Shaping a nanobody against a DUF503 protein

How can one binder suit a surface that mixes greasy side chains with polar backbone and charge? The nonpolar parts favor burial, while polar groups give up their water readily only in exchange for a partner. A site made mostly of strands on a DUF503 domain-containing protein from Bacillales poses this problem.

Target sequence: MIVYVEVEYQIPDAHSLKEKRAVLQRMITRTKQKFNVSIAEIDHQNVWQRTRLALAVVSSSKPSAEREINNALHFLQSNPAWEQLEVWRDYF

Starting nanobody: QVQLQESGGGLVQAGGSLRLSCVASGRIDSNNIMVWFRQAPGKERKFVAAITSGGTNYAESVKGRFTISRDNAKNTVHLQMNSLKPEDTAVYYCHSFNIGTVEQYWGKGTQVTVSS

Predicted complex (target, then binder):
């Protein structure tokens, strides 16, 4: 099964695409290194102060997949440079 | 838009090896999660292995025996299956999930039969 999450963040102190990309790339890279998840920016690529990320985990065990994706989300939420606007979860 | 074609299945004796391939007709990139599933006769389709941008994951029953890999230049995913057991007998399906678009595709499957 696949546990799928979309999460949207506001980055209030980003005043250029360069500043946004620095925050975003750091967090995406760290997330890939720490967790066995797929992660990518899927919307707001040209908006300085917003990003929408998708995360996915594939596992034979729903509880195991949910633990991994929740741990990744918790790590993403620890970033002081952004604030969570919404999160959406689905299963495939 | 994306078609998946599996190959490499067949009949093998227990303890033997097979290498499955899945070729995609469209682009597969870091946003594509590639998965192998299998279905034994009269059973539910079960997860075998996955490869994502963050790494690989395996069902417990195949850990240490099977290895998933991908070759993005050839749009191909492989499943190396070693130390095969009769309980590995199934139709093996390739599956693609794109996290950017939520699009999903399935191959038609390839039969693997492991004789005792």
């Amino acid at each position: 099964m696949i546990v799928y999450v979309e999460v949207e963040y506001q980055i209030p102190d980003a005043h250029s695409l360069k500043e946004k990309r620095a925050v975003l790339q750091r967090m995406i890279t760290r997330t890939k290194q720490k967790f066995n998840v797929s992660i990518a920016e899927i919307d707001h690529q040209n908006v300085w102060q917003r990003t929408r990320l998708a995360l996915a985990v594939v596992s034979s065990s729903k509880p195991s997949a949910e633990r991994e994706i929740n741990n990744a989300l918790h790590f993403l939420q620890s970033n002081p440079a952004w604030e969570q606007l919404e999160v959406w979860r689905d299963y495939f | 838009q994306v078609q998946l074609q599996e190959s490499g299945g067949g009949l093998v004796q227990a303890g033997g090896s097979l290498r499955l391939s899945c070729v995609a007709s469209g682009r597969i990139d870091s946003n594509n999660i590639m998965v192998w599933f299998r279905q034994a006769p009269g059973k539910e389709r079960k997860f075998v292995a996955a490869i994502t941008s963050g790494g690989t994951n395996y069902a417990e029953s195949v850990k240490g025996r099977f290895t998933i890999s991908r070759d993005n230049a050839k749009n191909t995913v492989h499943l190396q299956m070693n130390s095969l057991k009769p309980e590995d007998t199934a139709v093996y399906y390739c599956h693609s999930f794109n996290i950017g678009t939520v699009e999903q595709y399935w191959g038609k499957g390839t039969q693997v039969t492991v004789s005792s």

Every structure and binding effect here is computed, not measured. Numbering runs sequentially along each chain and follows no antibody scheme. Residues belong to the nanobody unless marked as the target's. Each variant is built on, and compared with, the current lead, initially the starting nanobody.

1. Problem: Thr56 in CDR2 hydrogen-bonds through its backbone to target Asn36. What does T56R do? Solution: Predicted binding is about the same, and the swap is dropped. Arg56 keeps the bond, probably because a backbone contact depends little on the side chain, and Ser53 now meets target Lys32.

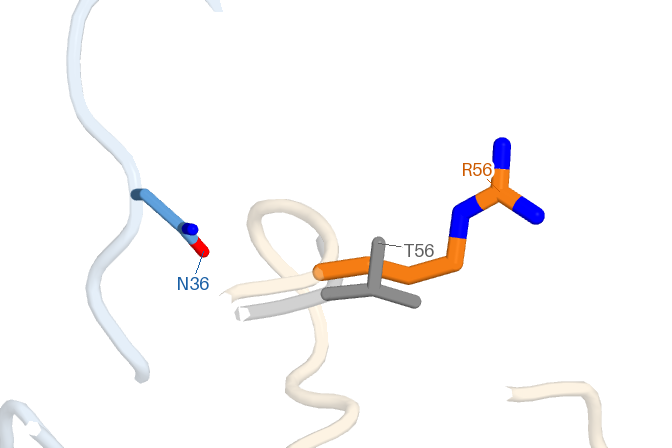
T56R beside target Asn36, with the old side chain gray, the new one orange and target residues blue. Each close-up shows one of several predicted models, with close polar atoms joined by dashes; the discussion ignores those that don't recur across predictions.

2. Problem: Gly55 in CDR2 makes no lasting target contact. What comes of G55I? Solution: The modelled interaction is essentially unchanged, so glycine stays. Ile55 leans on target Lys32, a contact that apparently adds little.

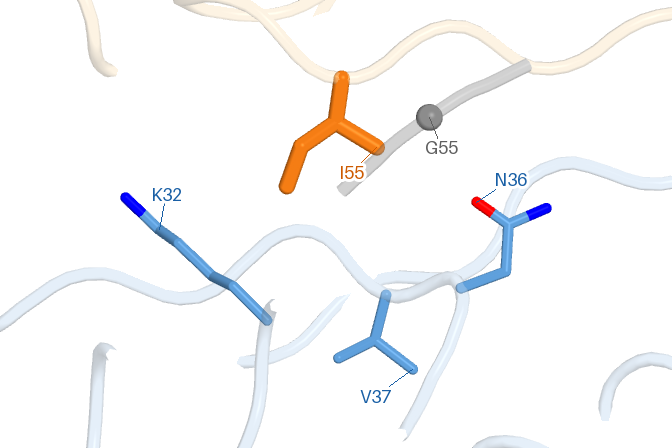
G55I with target Lys32, Asn36 and Val37.

3. Problem: Gly54 in CDR2 only grazes target Lys32. How does G54N fare? Solution: It is predicted to bind better and becomes the current lead. Asn54 rests against target Lys32 and hydrogen-bonds to the backbone of target Lys32, Phe35 and Val37. An amide both donates and accepts hydrogen bonds, which probably suits this exposed backbone.

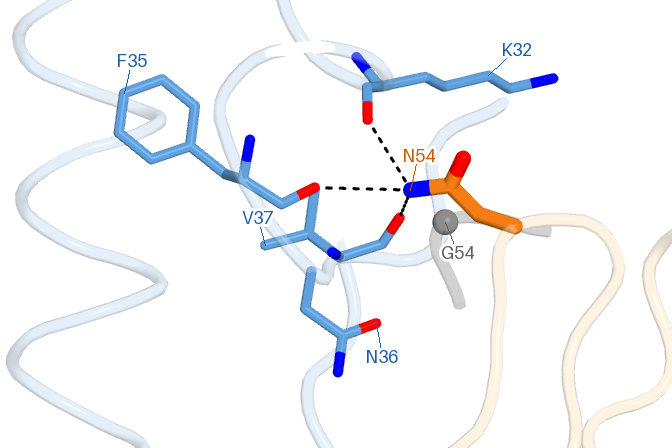
G54N with target Lys32, Phe35, Asn36 and Val37.

4. Problem: Thr52 in CDR2 lies against target Ser38, and Asn54 bonds to the target backbone. What follows from T52L/N54E? Solution: The variant is about as likely to bind, by the model, and is set aside. Glu54 touches target Lys32 without the backbone bonds, while Leu52 covers target Val37 and Ser38. Added packing may offset the lost bonds, but neither swap is tested alone.

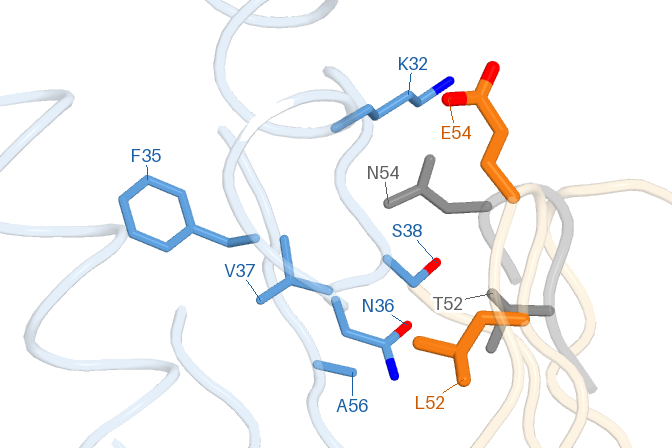
T52L/N54E with target Lys32, Val37 and Ser38.

5. Problem: Asn31 in CDR1 skims target Ala40, while Asn54 holds its backbone bonds. What about N31D/N54S? Solution: The modelled interaction gets much weaker. Asp31 remains marginal, and Ser54 bonds only to the backbone of target Val37. Serine may be too short to span the network, though the new charge at 31 could also matter.

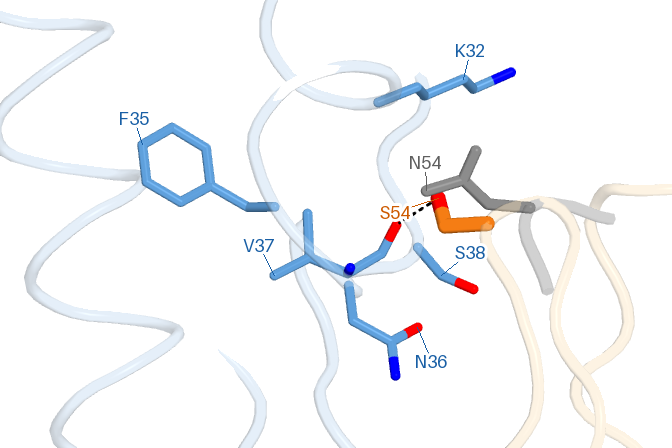
N54S with target Lys32, Phe35 and Val37.

6. Problem: Gly100 in CDR3 brushes target Ile42. What happens with G100Y? Solution: The variant is far less likely to bind, by the model. No reliable pose emerges, so contacts cannot explain the loss. The loop may need glycine's small size or flexibility.

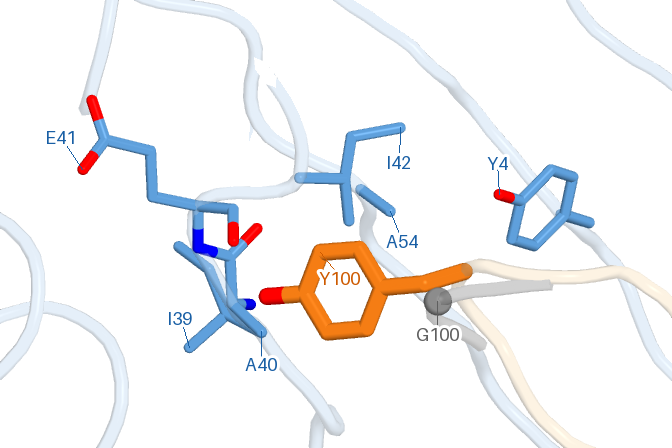
G100Y laid onto the earlier design's pose, near target Tyr4, Ala40 and Ile42.

7. Problem: Ser53 in CDR2 scarcely reaches target Lys32. What does S53D change? Solution: The modelled interaction gets stronger, making this the current lead. Asp53 forms a salt bridge with target Lys32, and pairing a carboxylate with that helix-borne positive charge is the likely gain.

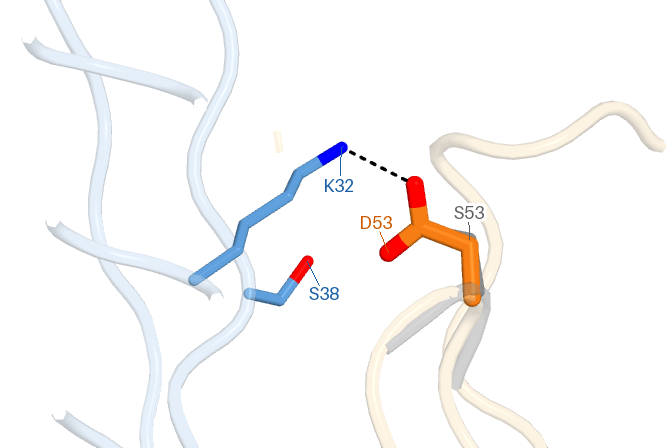
S53D with target Lys32 and Ser38.

8. Problem: Gly55 now grazes target Asn36, and Phe97 in CDR3 sits on target Ile2, Tyr4 and Phe92. How does G55W/F97S do? Solution: It is predicted to bind far worse. Trp55 spreads over target Asn36, Val37, Val57 and Val58 and bonds to target Ser38, but Thr52, Asn54 and Thr56 lose contacts. Ser97 hardly reaches target Ile2. Lost aromatic packing, a disturbed CDR2 or both could be responsible.

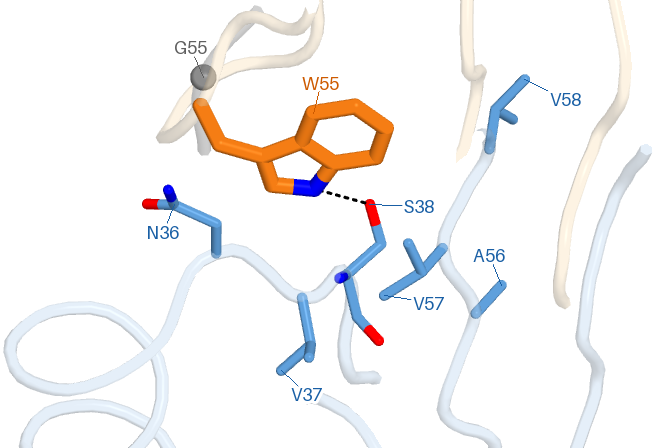
G55W with target Asn36, Val37, Ser38 and Val58.

9. Problem: Ile99 in CDR3 makes a backbone hydrogen bond to target Tyr4 and contacts target Tyr4, Ser38 and Ile39. Gly100 skims target Tyr4 and Ile42. What does I99V/G100N bring? Solution: By the model, binding becomes much less likely. With no dependable pose to inspect, the cause could be the shorter side chain, the lost glycine or both.

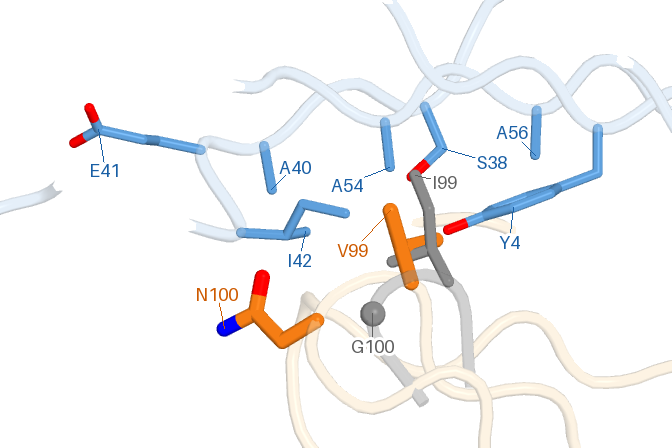
I99V/G100N with target Tyr4, Ser38 and Ile42.

10. Problem: In CDR2, Asn57 bonds to the backbone of target Val58, and Ala59 brushes target Ser60. What is the effect of N57D/A59G? Solution: The modelled interaction gets weaker. Asp57 bonds to target Ser59 instead, Gly59 stays marginal, and Val35 leaves target Val58. Aspartate lacks the amide's hydrogen-bond donor, which may matter, although glycine could also loosen the chain.

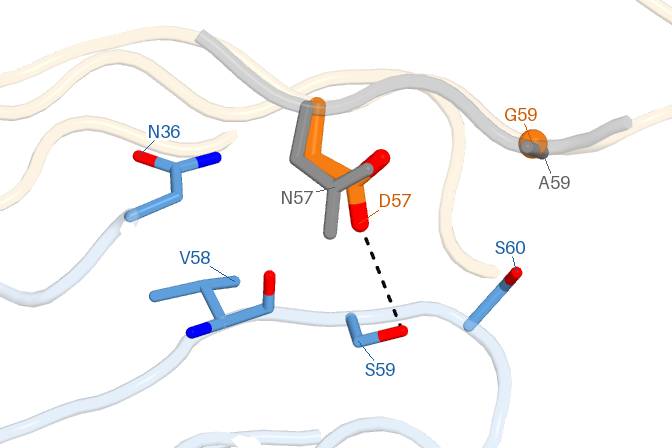
N57D/A59G with target Val58, Ser59 and Ser60.

11. Problem: Gly55, now following Asp53 and Asn54, lightly touches target Asn36. What does G55I do in this setting? Solution: The variant is predicted to bind much worse. Ile55 meets target Asn36, but Ile33 and Thr52 leave target Ser38, and Asn54 loses its bond to the backbone of target Lys32. The same swap is neutral in variant 2, so the remodelled loop seems less able to accommodate bulk.

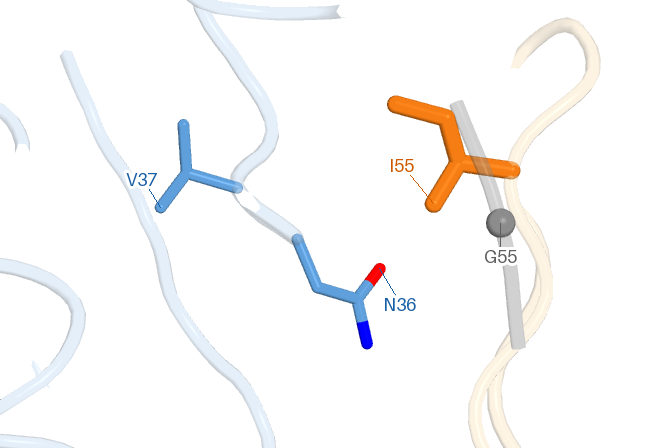
G55I with target Asn36 and Val37.

12. Problem: Gly100 has only glancing contact with target Tyr4 and Ile42. Where does G100W lead? Solution: This variant is less likely to bind, by the model. Trp100 does settle against target Ile42, so the contacts leave the loss unexplained. Since tryptophan costs less than the smaller tyrosine, glycine's backbone freedom may matter more than size alone.

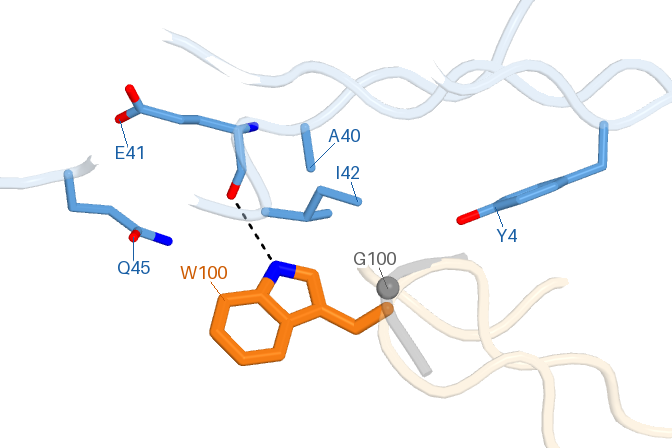
G100W with target Tyr4, Ile42 and Gln45.

13. Problem: Val35 in CDR1 contacts target Val58, and Val102 in CDR3 rests on target Tyr4 and Phe92. What results from V35L/V102I? Solution: The pair is predicted to bind better and joins the current lead. Leu35 shifts to target Ile2, Ile102 keeps both aromatic partners, and Asn57 gains packing against target Val58. Slightly larger aliphatic groups probably fill this nonpolar face better, though neither swap can be credited alone.

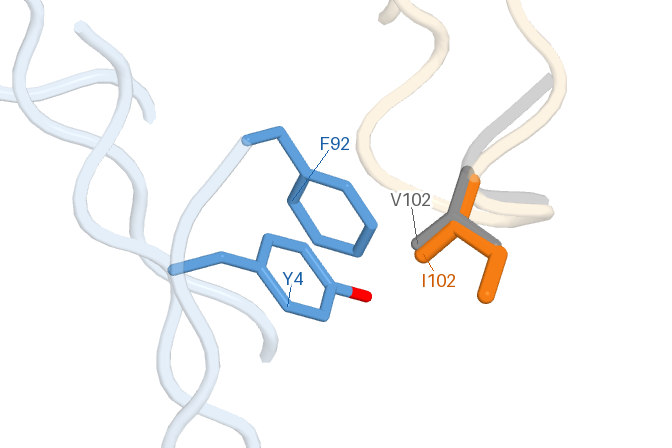
V102I with target Tyr4 and Phe92.

14. Problem: Asn31 still only skims target Ala40. How does N31P turn out? Solution: The modelled interaction weakens. Pro31 lies against target Ala40 and Asp53 bonds to target Ser38, but Ile99 trades target Ser38 and Ile39 for target Ala54. A stiffer CDR1 may shift how CDR3 sits.

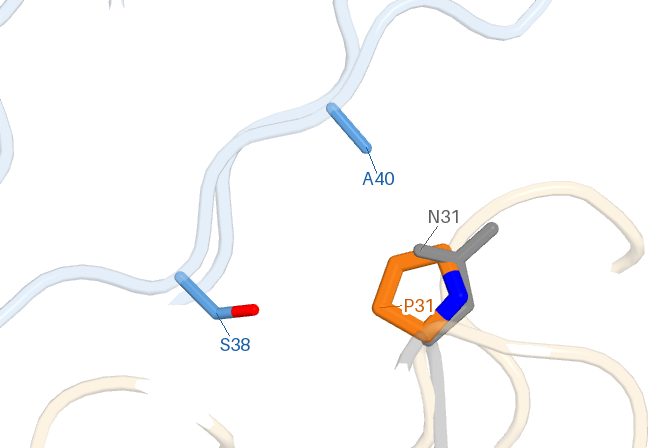
N31P with target Ser38 and Ala40.

15. Problem: Thr56 has its backbone bond to target Asn36, and Ile102 sits on target Tyr4 and Phe92. What does T56S/I102M yield? Solution: It is predicted to bind worse. Those contacts persist and Met102 even adds target Trp88, so no lost contact explains it. Both swaps remove beta branching, which may have helped hold the shape.

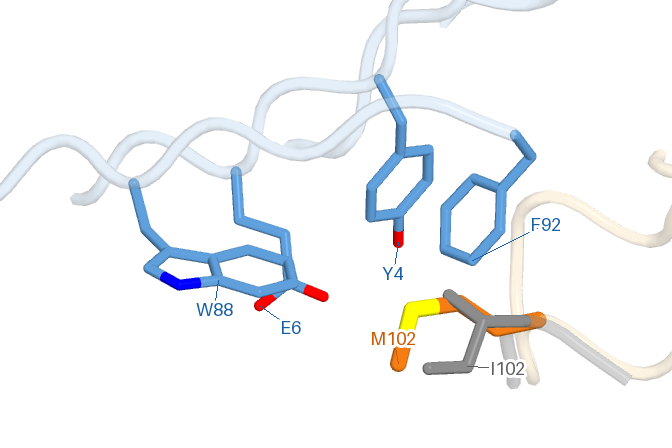
I102M with target Tyr4, Trp88 and Phe92.

16. Problem: Asn31 grazes target Ala40, and Asn54 bonds to the backbone of target Lys32, Phe35 and Val37. What of N31S/N54F? Solution: Binding is far less likely, by the model. Ser31 has no stable contact, Phe54 merely leans on target Lys32, and Asn57 loses its packing with target Val58. A phenyl ring cannot replace the amide's bonds, a plausible cause, though the swap at 31 may contribute.

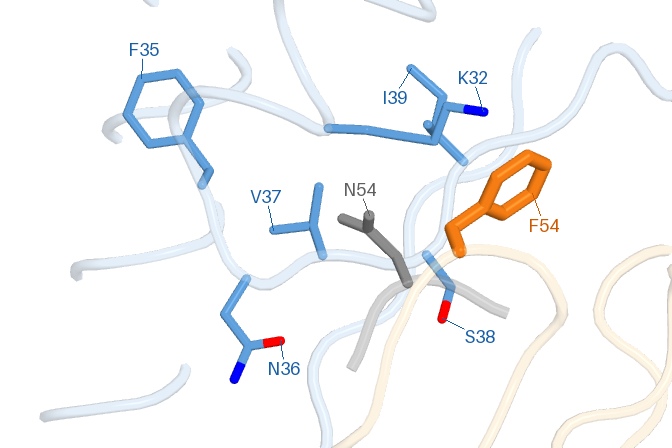
N54F with target Lys32, Phe35 and Val37.

17. Problem: Ile33 in CDR1 presses on target Val58, and Gly100 brushes target Tyr4 and Ile42. What happens with I33G/G100N? Solution: The modelled interaction gets far weaker, and no trustworthy pose remains to explain it. Stripping a nonpolar contact may hurt, but every variant replacing Gly100 also loses ground.

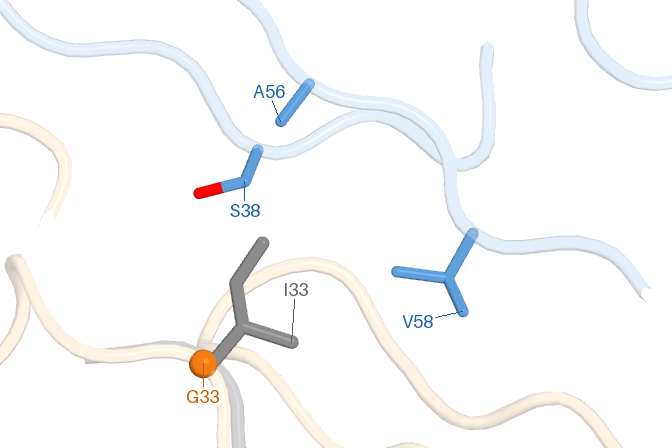
I33G laid onto the earlier design's pose, near target Ser38, Ala56 and Val58.

The best design is variant 13, which carries V35L/S53D/G54N/V102I. It is predicted to bind far better than the starting nanobody, and its interface is modelled with confidence.

Final sequence: QVQLQESGGGLVQAGGSLRLSCVASGRIDSNNIMLWFRQAPGKERKFVAAITDNGTNYAESVKGRFTISRDNAKNTVHLQMNSLKPEDTAVYYCHSFNIGTIEQYWGKGTQVTVSS

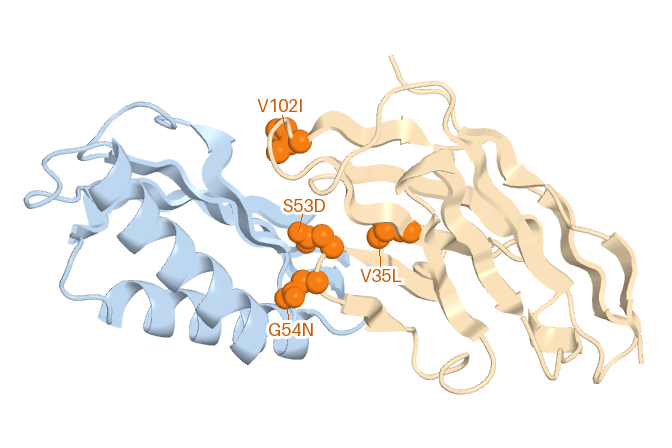
The final complex, with the target pale blue, the nanobody pale orange and side chains that differ from the start as orange spheres.

What does this target want? The predictions favor nonpolar cover for its strands: Ile33, Phe47 and Ala50 on target Val58, and Leu35, Phe97 and Ile102 across the patch of target Ile2, Tyr4 and Phe92, with Ile99 alongside. In CDR2 they favor matched polar groups: a carboxylate at 53 for target Lys32, amides at 54 and 57 for the target's backbone, and a preserved backbone bond at 56.

They also favor keeping glycine at 100, and at 55 once Asp53 and Asn54 are in place. They disfavor proline at 31 and, less certainly because the swaps come in pairs, shrinking the nonpolar side chains at 33, 97 and 99 or giving up Asn54's bonds without compensation. An added contact seems to be worth little if it displaces those already there.